Nanobody design against an AbiEii/AbiGii family nucleotidyl transferase

A glutamate on a short helix marks this site, with acidic residues, a lysine and a tyrosine nearby and a β-strand running alongside. The target is a bacterial nucleotidyl transferase of the AbiEii/AbiGii toxin family, and the binder is a nanobody. Every structure and outcome here is computed, and none comes from a laboratory measurement.

Target sequence: MDTERFDNSLESRPPTLDDLVELCKSLNNRNVKYIVIGGMAVINAGLPRATVDIDIMVDASADNMENVINALMYLPDKAVKELKVTDVENYTVVKVADEIVIDLMKSACGITYEEANKSIYKVKIQDVEIPFASIELLYKMKQTLREKDKSDLLFLEEKLKNKKNQ

Starting nanobody: QVQLQESGGGLVQAGGSLRLSCAASGTDFSRNSFGWYRQAPGKERELVAGILRRRVSIYADSVKGRFTISRDNAKNTVYLQMNSLKPEDTAVYYCAVKEVLSPDGDEYEIYWGQGTQVTVSS

Computed backbone of the complex, before any changes:
């Protein structure tokens, strides 16, 4: 035992691509309505940087949230047992701290799952199909937080300008 | 009995950062839920961030991605890291603890700190 006094919140490690694939495989197996957004989606779009969590936008319906809870039970700390089916509906951003940190939200920057789902693209990674927010959607989400995420915004602007040359 | 002592407030320019601390005593720190609330003049007190349960925390939409709540059980302290501060974040910030009185969590009492002023100048 490294530290017997450490709280669970300090034991989380940064997620890897393998962690994302395993998460999405579990979500897909349970037909969860979700979209990968935030840092992982920006990294997938080609910006070399680290991220400290996996951000997913979900449909906040009770049935979908029950499926989300079941999909996260594979994680070793079983942190999702503490998640209530109504937390994502009642709160804007819900963070689940397991071996990796997963952020759940019903909306981001005023954009709901229903709206965002019209602007995704699916990428197959290690035979797992992953719904990522499109570059256009990521840019829209970052606009309200410009000072915080300037590096991401600059990258997304260049990607959008160069899209027709690819 | 339960005592919450906040620190770290002050005056900061827009875009700056502050870290609030809340030292707790007189309670079983690791079993309780903690939150940061804020109250601007003429407004109702609102939740900013919370540790709802041991591994589940929450954030208001207005602070998502800018503020981070954390705790250090060794120091019995809850933190609020506030980055990319805006004038709209100006408020008195209160630490609160939800002390659970029953095994089921249905009975609880909420204790408040005295608050710390955060002022963000434009």
């Amino acid at each position: 035992m490294d530290t017997e006094r450490f709280d669970n919140s300090l034991e989380s490690r940064p997620p890897t691509l393998d962690d994302l694939v395993e998460l999405c495989k579990s979500l897909n197996n349970r037909n969860v309505k979700y979209i990968v957004i935030g840092g992982m989606a920006v990294i997938n779009a080609g910006l070399p940087r680290a991220t400290v969590d996996i951000d997913i936008m979900v449909d906040a319906s009770a049935d979908n949230m029950e499926n989300v809870i079941n999909a996260l039970m594979y994680l070793p700390d079983k942190a999702v047992k503490e998640l209530k089916v109504t937390d994502v509906e009642n709160y804007t951003v819900v963070k689940v701290a397991d071996e990796i940190v997963i952020d759940l939200m019903k909306s981001a920057c005023g954009i709901t799952y229903e709206e965002a789902n019209k602007s995704i693209y699916k990428v197959k990674i290690q035979d797992v199909e992953i719904p990522f927010a499109s570059i256009e959607l990521l840019y829209k989400m970052k606009q309200t937080l410009r000072e915080k995420d300037k590096s991401d915004l600059l990258f997304l602007e260049e990607k959008l300008k160069n899209k027709k040359n690819q | 009995q339960v005592q919450l002592q906040e620190s770290g407030g002050g005056l900061v320019q827009a875009g700056g950062s502050l870290r609030l601390s809340c030292a707790a005593s007189g309670t079983d720190f690791s079993r309780n839920s903690f939150g940061w609330y804020r109250q601007a003049p003429g407004k109702e007190r609102e939740l900013v961030a919370g540790i709802l349960r041991r591994r589940v925390s929450i954030y208001a939409d207005s602070v998502k991605g800018r503020f981070t709540i954390s705790r250090d059980n060794a120091k019995n302290t809850v933190y609020l890291q506030m980055n990319s501060l805006k004038p709209e974040d100006t408020a008195v910030y209160y630490c609160a603890v939800k002390e659970v009185l029953s095994p089921d969590g249905d009975e609880y009492e909420i204790y408040w700190g005295q608050g710390t002023q955060v002022t963000v100048s434009s």

Residues are numbered sequentially along each chain, without an antibody numbering scheme. The glutamate is target E82, and the starting binder meets it through CDR2, from R53 to V56. Binder R53 and R55 form salt bridges with target D87 and D77, respectively. The backbones of binder R55, S57 and Y59 pair with the target strand at A97, K95 and V93, while binder L47, L52 and I58 gather around target Y91.

Step 1. The substitution is S to V at position 57, in CDR2, and predicted binding worsens sharply. Binder S57 makes a backbone-to-backbone hydrogen bond with target K95, whereas the valine variant cannot be placed on the target with confidence. Valine could make the same bond and usually suits a strand, so the contacts do not explain the loss. There may be too little room for a branched side chain. Serine stays.

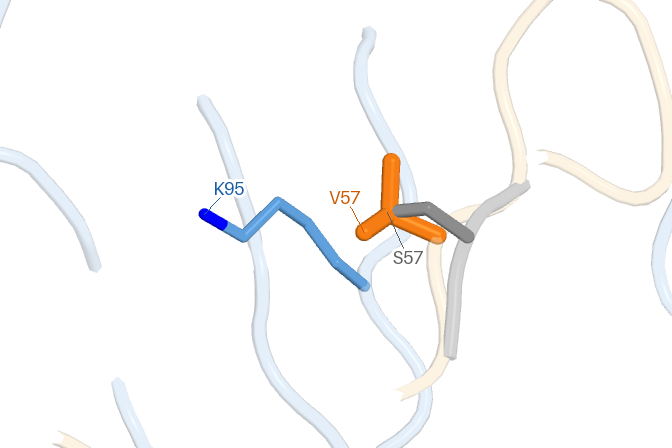
S to V at position 57 beside target K95, overlaid on the earlier pose, with the old side chain gray, the new one orange and target residues blue. These views use one predicted model apiece and draw its polar contacts as dashes; the description keeps to bonds found in a majority of the models.

Step 2. For the variant with R to K at position 53, in CDR2, predicted affinity declines steeply. Binder R53 hydrogen-bonds to the backbone of target E82, lies against E82 and K84, and forms a salt bridge with D87, despite the nearby positive charge of K84. With lysine, no reliable binding arrangement emerges. Charge alone seems insufficient: arginine's broad guanidinium group can serve a backbone carbonyl and a carboxylate together, which is harder for lysine's shorter reach and single amino group. Arginine is kept.

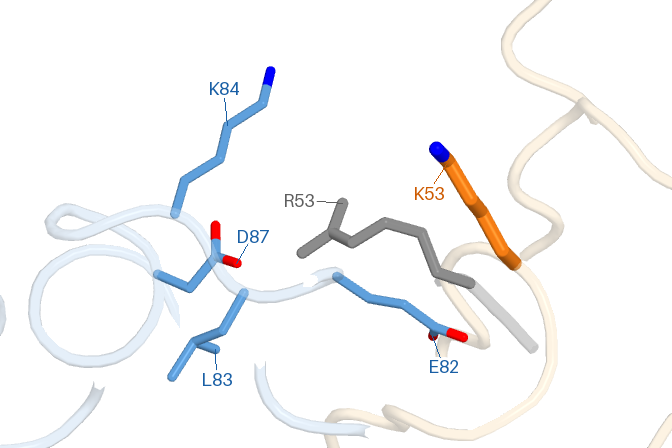
R to K at position 53, with target E82, L83, K84 and D87.

Step 3. Carrying R to H at position 53, the nanobody is predicted to be a weaker binder than the best design so far. Histidine still rests against target E82, but loses the hydrogen bond, the contact with K84 and the bridge to D87. Binder R55 also loses its packing on target E82, and V56 its packing on L83. A short, mostly neutral ring probably cannot span the gap that arginine crosses, though why it fares less badly than lysine is unclear. The starting design stands.

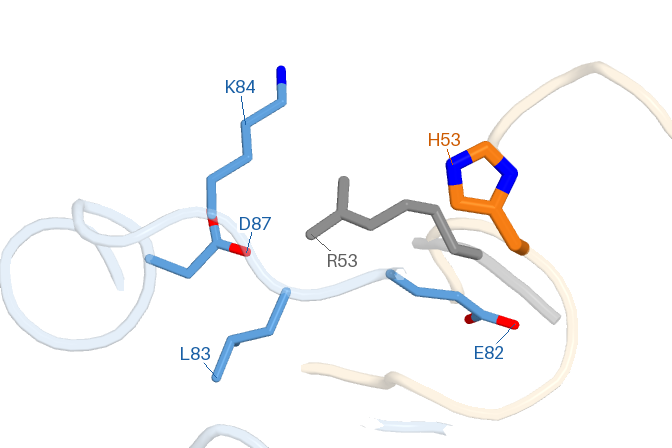
R to H at position 53, with target E82, L83, K84 and D87.

Step 4. Introducing R to Q at position 54, in CDR2, raises the predicted affinity. Binder R54 touches the target only through a backbone hydrogen bond to E82. Glutamine preserves that bond and adds packing against target L10. A shorter, neutral side chain may settle more easily beside the leucine, and the arginine has no salt bridge to give up. This becomes the best design so far.

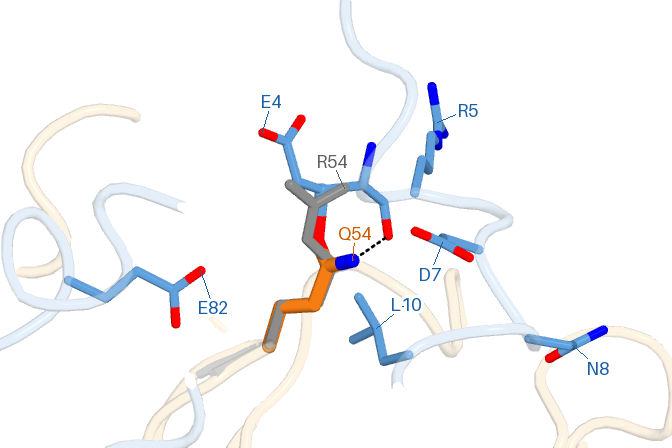
R to Q at position 54, with target L10, E82 and residues near the target's N-terminus.

Step 5. After S to R at position 33 in CDR1, together with L to F at position 52 and R to G at position 53 in CDR2, predicted binding is stronger. Binder S33 has no lasting contact, but R33 takes over much of the role of R53: the hydrogen bond to the target E82 backbone, packing on K84 and the bridge to D87. G53 bonds to E82 through its own backbone, and F52 extends the leucine's contact with target Y91 to L83 and D87. The pose shifts, bringing binder V56 onto target V96 and binder K98 into a hydrogen bond with Y91. Among the losses are the pairing of binder Y59 with target V93 and the packing of R55 on E82. The site apparently accepts its arginine from either loop, but no single substitution can be credited with the gain. All three are carried forward.

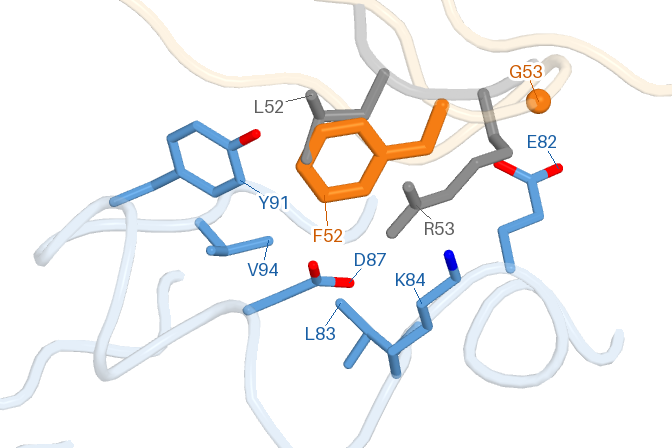
R to G at position 53 and L to F at position 52, with target E82, L83, K84, D87, Y91 and V94.

Step 6. In the modelled complex, R to I at position 33 is a strongly affinity-reducing change. The arginine's links to target E82, K84 and D87 disappear, and isoleucine finds no stable contact of its own. Binder Y59 regains its pairing with target V93, which does not compensate. A short hydrocarbon side chain offers nothing to a carbonyl or a carboxylate, which likely accounts for the drop. R33 stays.

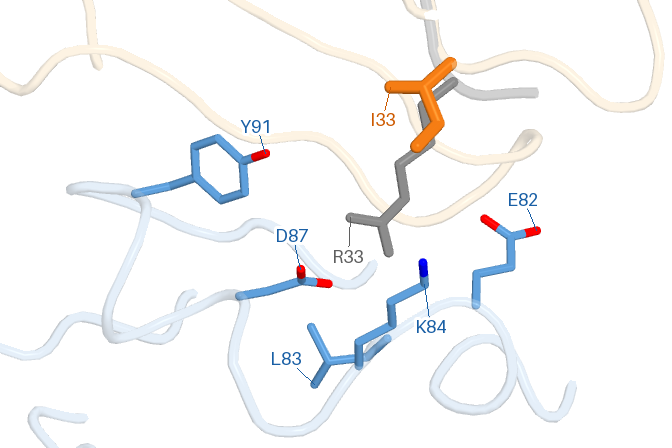
R to I at position 33, with target E82, L83, K84, D87 and Y91.

Step 7. The substitutions are F to G at position 52, V to I at position 56 and S to K at position 57, and predicted binding worsens greatly. Beforehand, binder F52 covers target L83, D87 and Y91, V56 nestles among A79, E82, L83 and V96, and S57 pairs with K95. Afterwards, the complex has no dependable pose. Removing the ring may leave a hollow while the larger side chains crowd the strand, but these effects cannot be separated. None is kept.

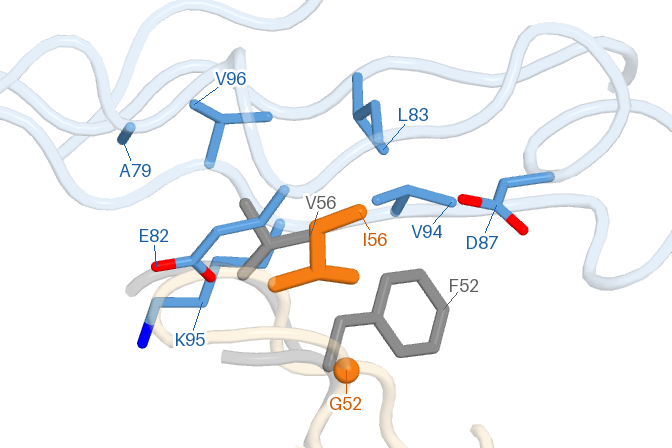
V to I at position 56 and F to G at position 52, overlaid on the earlier pose, with target A79, E82, L83, D87 and V94 to V96.

Step 8. For the variant with V to F at position 100, in CDR3, predicted affinity holds about steady. The valine makes no persistent contact, while phenylalanine reaches target K84. A ring can lie along a lysine's hydrocarbon stem, but this contact is probably too peripheral to add much. The best design so far keeps V100.

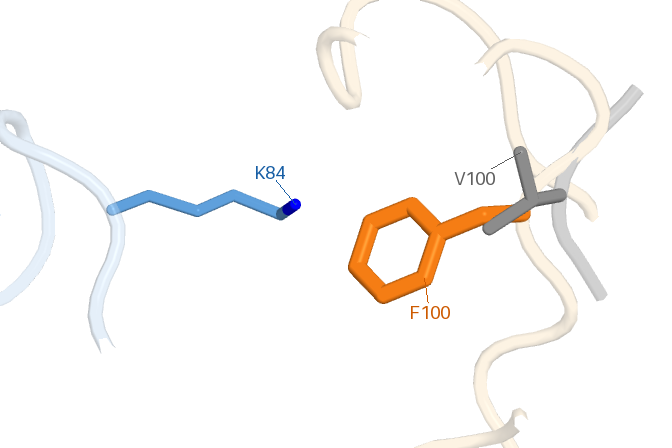
V to F at position 100, with target K84.

Step 9. Carrying S to F at position 57, Y to R at position 59 and G to V at position 105, the nanobody is expected to bind far more weakly than the best design so far. Binder S57 pairs with target K95, Y59 only grazes that lysine, and G105 in CDR3 brushes target K84. The variant has no well-defined placement. Bulk at position 57 is a plausible cause, given step 1, although an arginine near K95 or a stiffer CDR3 could also contribute. All three are dropped.

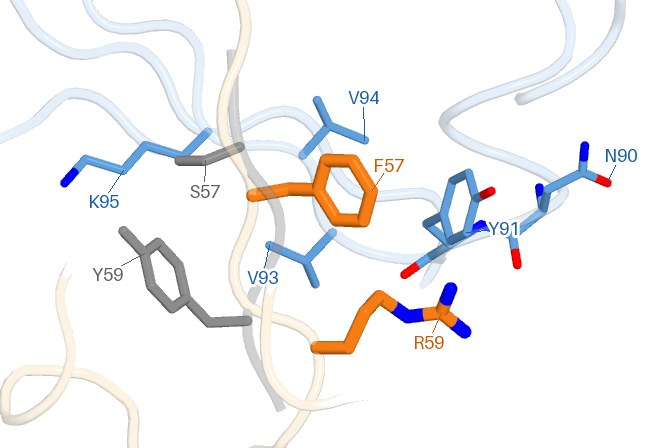
S to F at position 57 and Y to R at position 59, overlaid on the earlier pose, with target N90, Y91 and V93 to K95.

Step 10. Introducing R to S at position 33, F to A at position 52 and Q to R at position 54 greatly lowers the predicted affinity. The earlier design holds target D87 with R33, covers Y91 with F52 and bonds to E82 through the Q54 backbone, whereas this variant settles into no convincing complex. S33 and R54 both belong to the starting design, but there R53 supplies the bridge to D87. Having arginine at neither position 33 nor 53 probably matters, and the missing ring may add to the loss. The set is discarded.

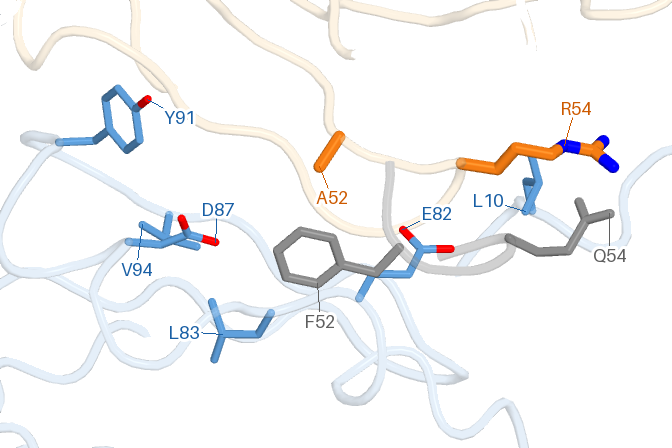
Q to R at position 54 and F to A at position 52, with target L10, E82, L83, D87, Y91 and V94.

Step 11. After V to L at position 56, S to P at position 57 and G to I at position 105, predicted binding is much weaker. The snug fit of binder V56 by target E82 and V96, the pairing of S57 with K95 and the light touch of G105 on K84 give way to an uncertain pose. Proline lacks a backbone NH and tends to disrupt strand pairing, making it a likely contributor, though it is not tested alone. Nothing is carried forward.

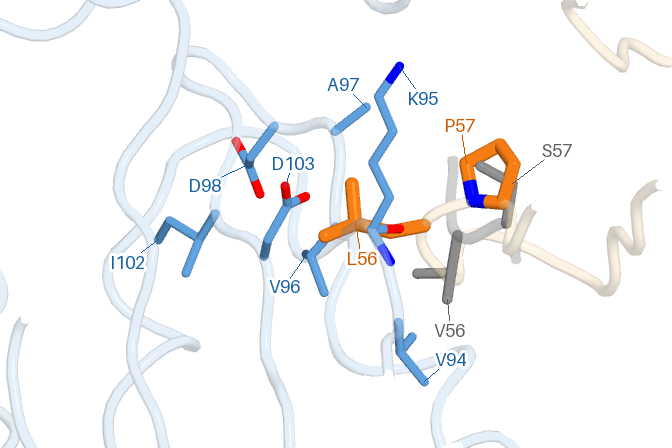
V to L at position 56 and S to P at position 57, overlaid on the earlier pose, with target V94 to D98, I102 and D103.

Step 12. Combining I to V at position 58, Y to R at position 59 and G to R at position 105 is computed to be a strongly affinity-reducing change. Binder I58 sits against target Y91 and V94, with Y59 and G105 at the fringes of K95 and K84. No trustworthy pose is found for the variant. Valine may fill the hydrophobic patch less well, and each new arginine could be repelled by a target lysine, but the cause is not isolated. The best design so far is unchanged.

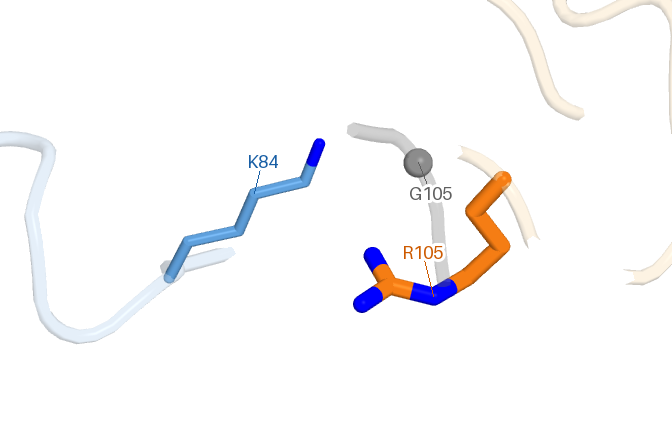
G to R at position 105, overlaid on the earlier pose, with target K84.

Step 13. The substitution is R to H at position 33, and predicted binding worsens markedly. Histidine keeps none of the arginine's contacts with target E82, K84 and D87. Binder G53 also loses its bond to E82, and K98 its bond to Y91, while Y59 and D61 engage target V93 and T92 without making up the difference. As with isoleucine, the side chain seems to lack the necessary reach and charge. R33 is retained.

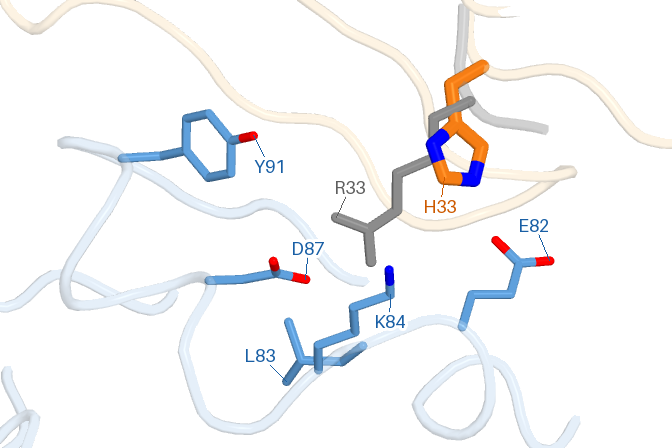
R to H at position 33, with target E82, L83, K84, D87 and Y91.

Step 14. For the variant with G to Y at position 53, predicted affinity declines sharply. Tyrosine keeps the glycine's backbone bond to target E82 and adds packing on it. Binder Y59 also pairs with target V93, and K64 bonds to R146, but R33 no longer packs on K84. The added contacts give no account of so large a drop. One possibility is that, with R33 now serving this spot, a large side chain at position 53 crowds it. Glycine stays.

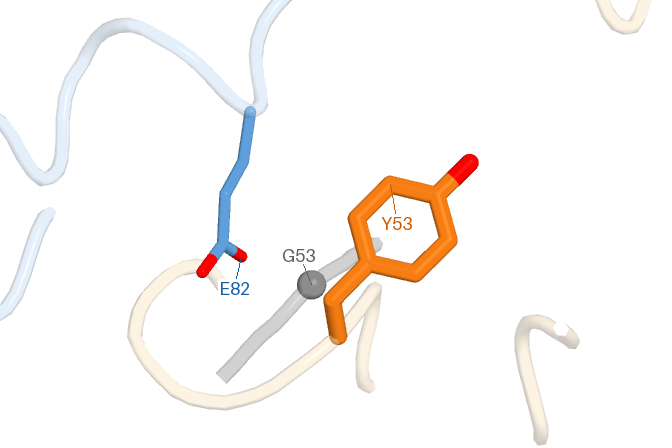
G to Y at position 53, with target E82.

Step 15. Carrying K to G at position 98, in CDR3, the nanobody is predicted to be a stronger binder than the best design so far. The lysine's hydrogen bond to target Y91 goes, and glycine makes no steady contact itself. Instead, the backbones of binder E99 and L101 form hydrogen bonds with target K84 and Y91, respectively. Removing the long side chain probably gives the loop the room or flexibility to approach the target. The substitution is kept.

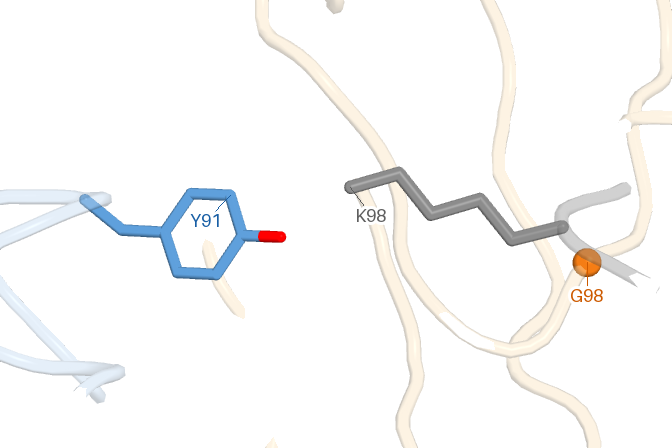
K to G at position 98, with target Y91.

The design from step 15 is the best overall, with a confidently modelled interface and far better predicted binding than the start. It carries S to R at position 33, L to F at position 52, R to G at position 53, R to Q at position 54 and K to G at position 98.

Final nanobody: QVQLQESGGGLVQAGGSLRLSCAASGTDFSRNRFGWYRQAPGKERELVAGIFGQRVSIYADSVKGRFTISRDNAKNTVYLQMNSLKPEDTAVYYCAVGEVLSPDGDEYEIYWGQGTQVTVSS

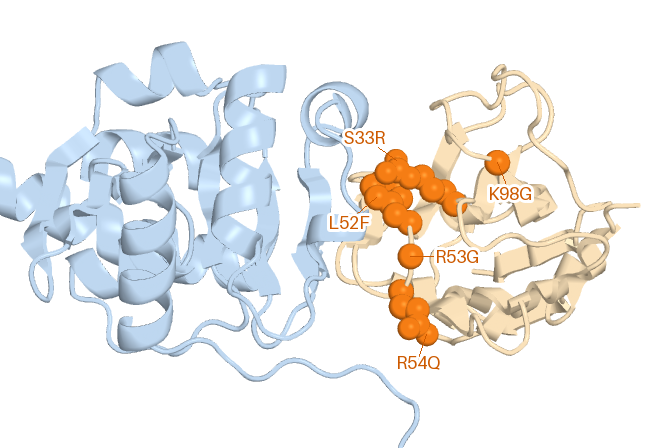
The whole final complex, with the target pale blue, the binder pale orange and the side chains that differ from the start as orange spheres.

The predictions favor, above all, an arginine that reaches both the backbone of target E82 and the side chain of D87. It can come from binder position 53 or, as in the best design, from position 33 with glycine at 53. The CDR2 backbone from positions 53 to 56 holds E82, with neutral glutamine preferred to arginine at 54 and small, hydrophobic V56 against target V96. Binder R55, never varied, bridges to target D77, and serine is the only residue tried at 57 that sustains the pairing with K95. Hydrophobic L47, F52 and I58 surround target Y91, and glycine at 98 appears to let the CDR3 backbone engage K84 and Y91.

The predictions disfavor replacing the arginine that serves D87, even with lysine, putting a bulky ring at position 53 beside R33, and enlarging position 57. Shrinking F52 or I58, changing V56, placing arginine at 59 and replacing G105 appear only in combinations with poor predicted binding, so each calls for caution without being individually ruled out.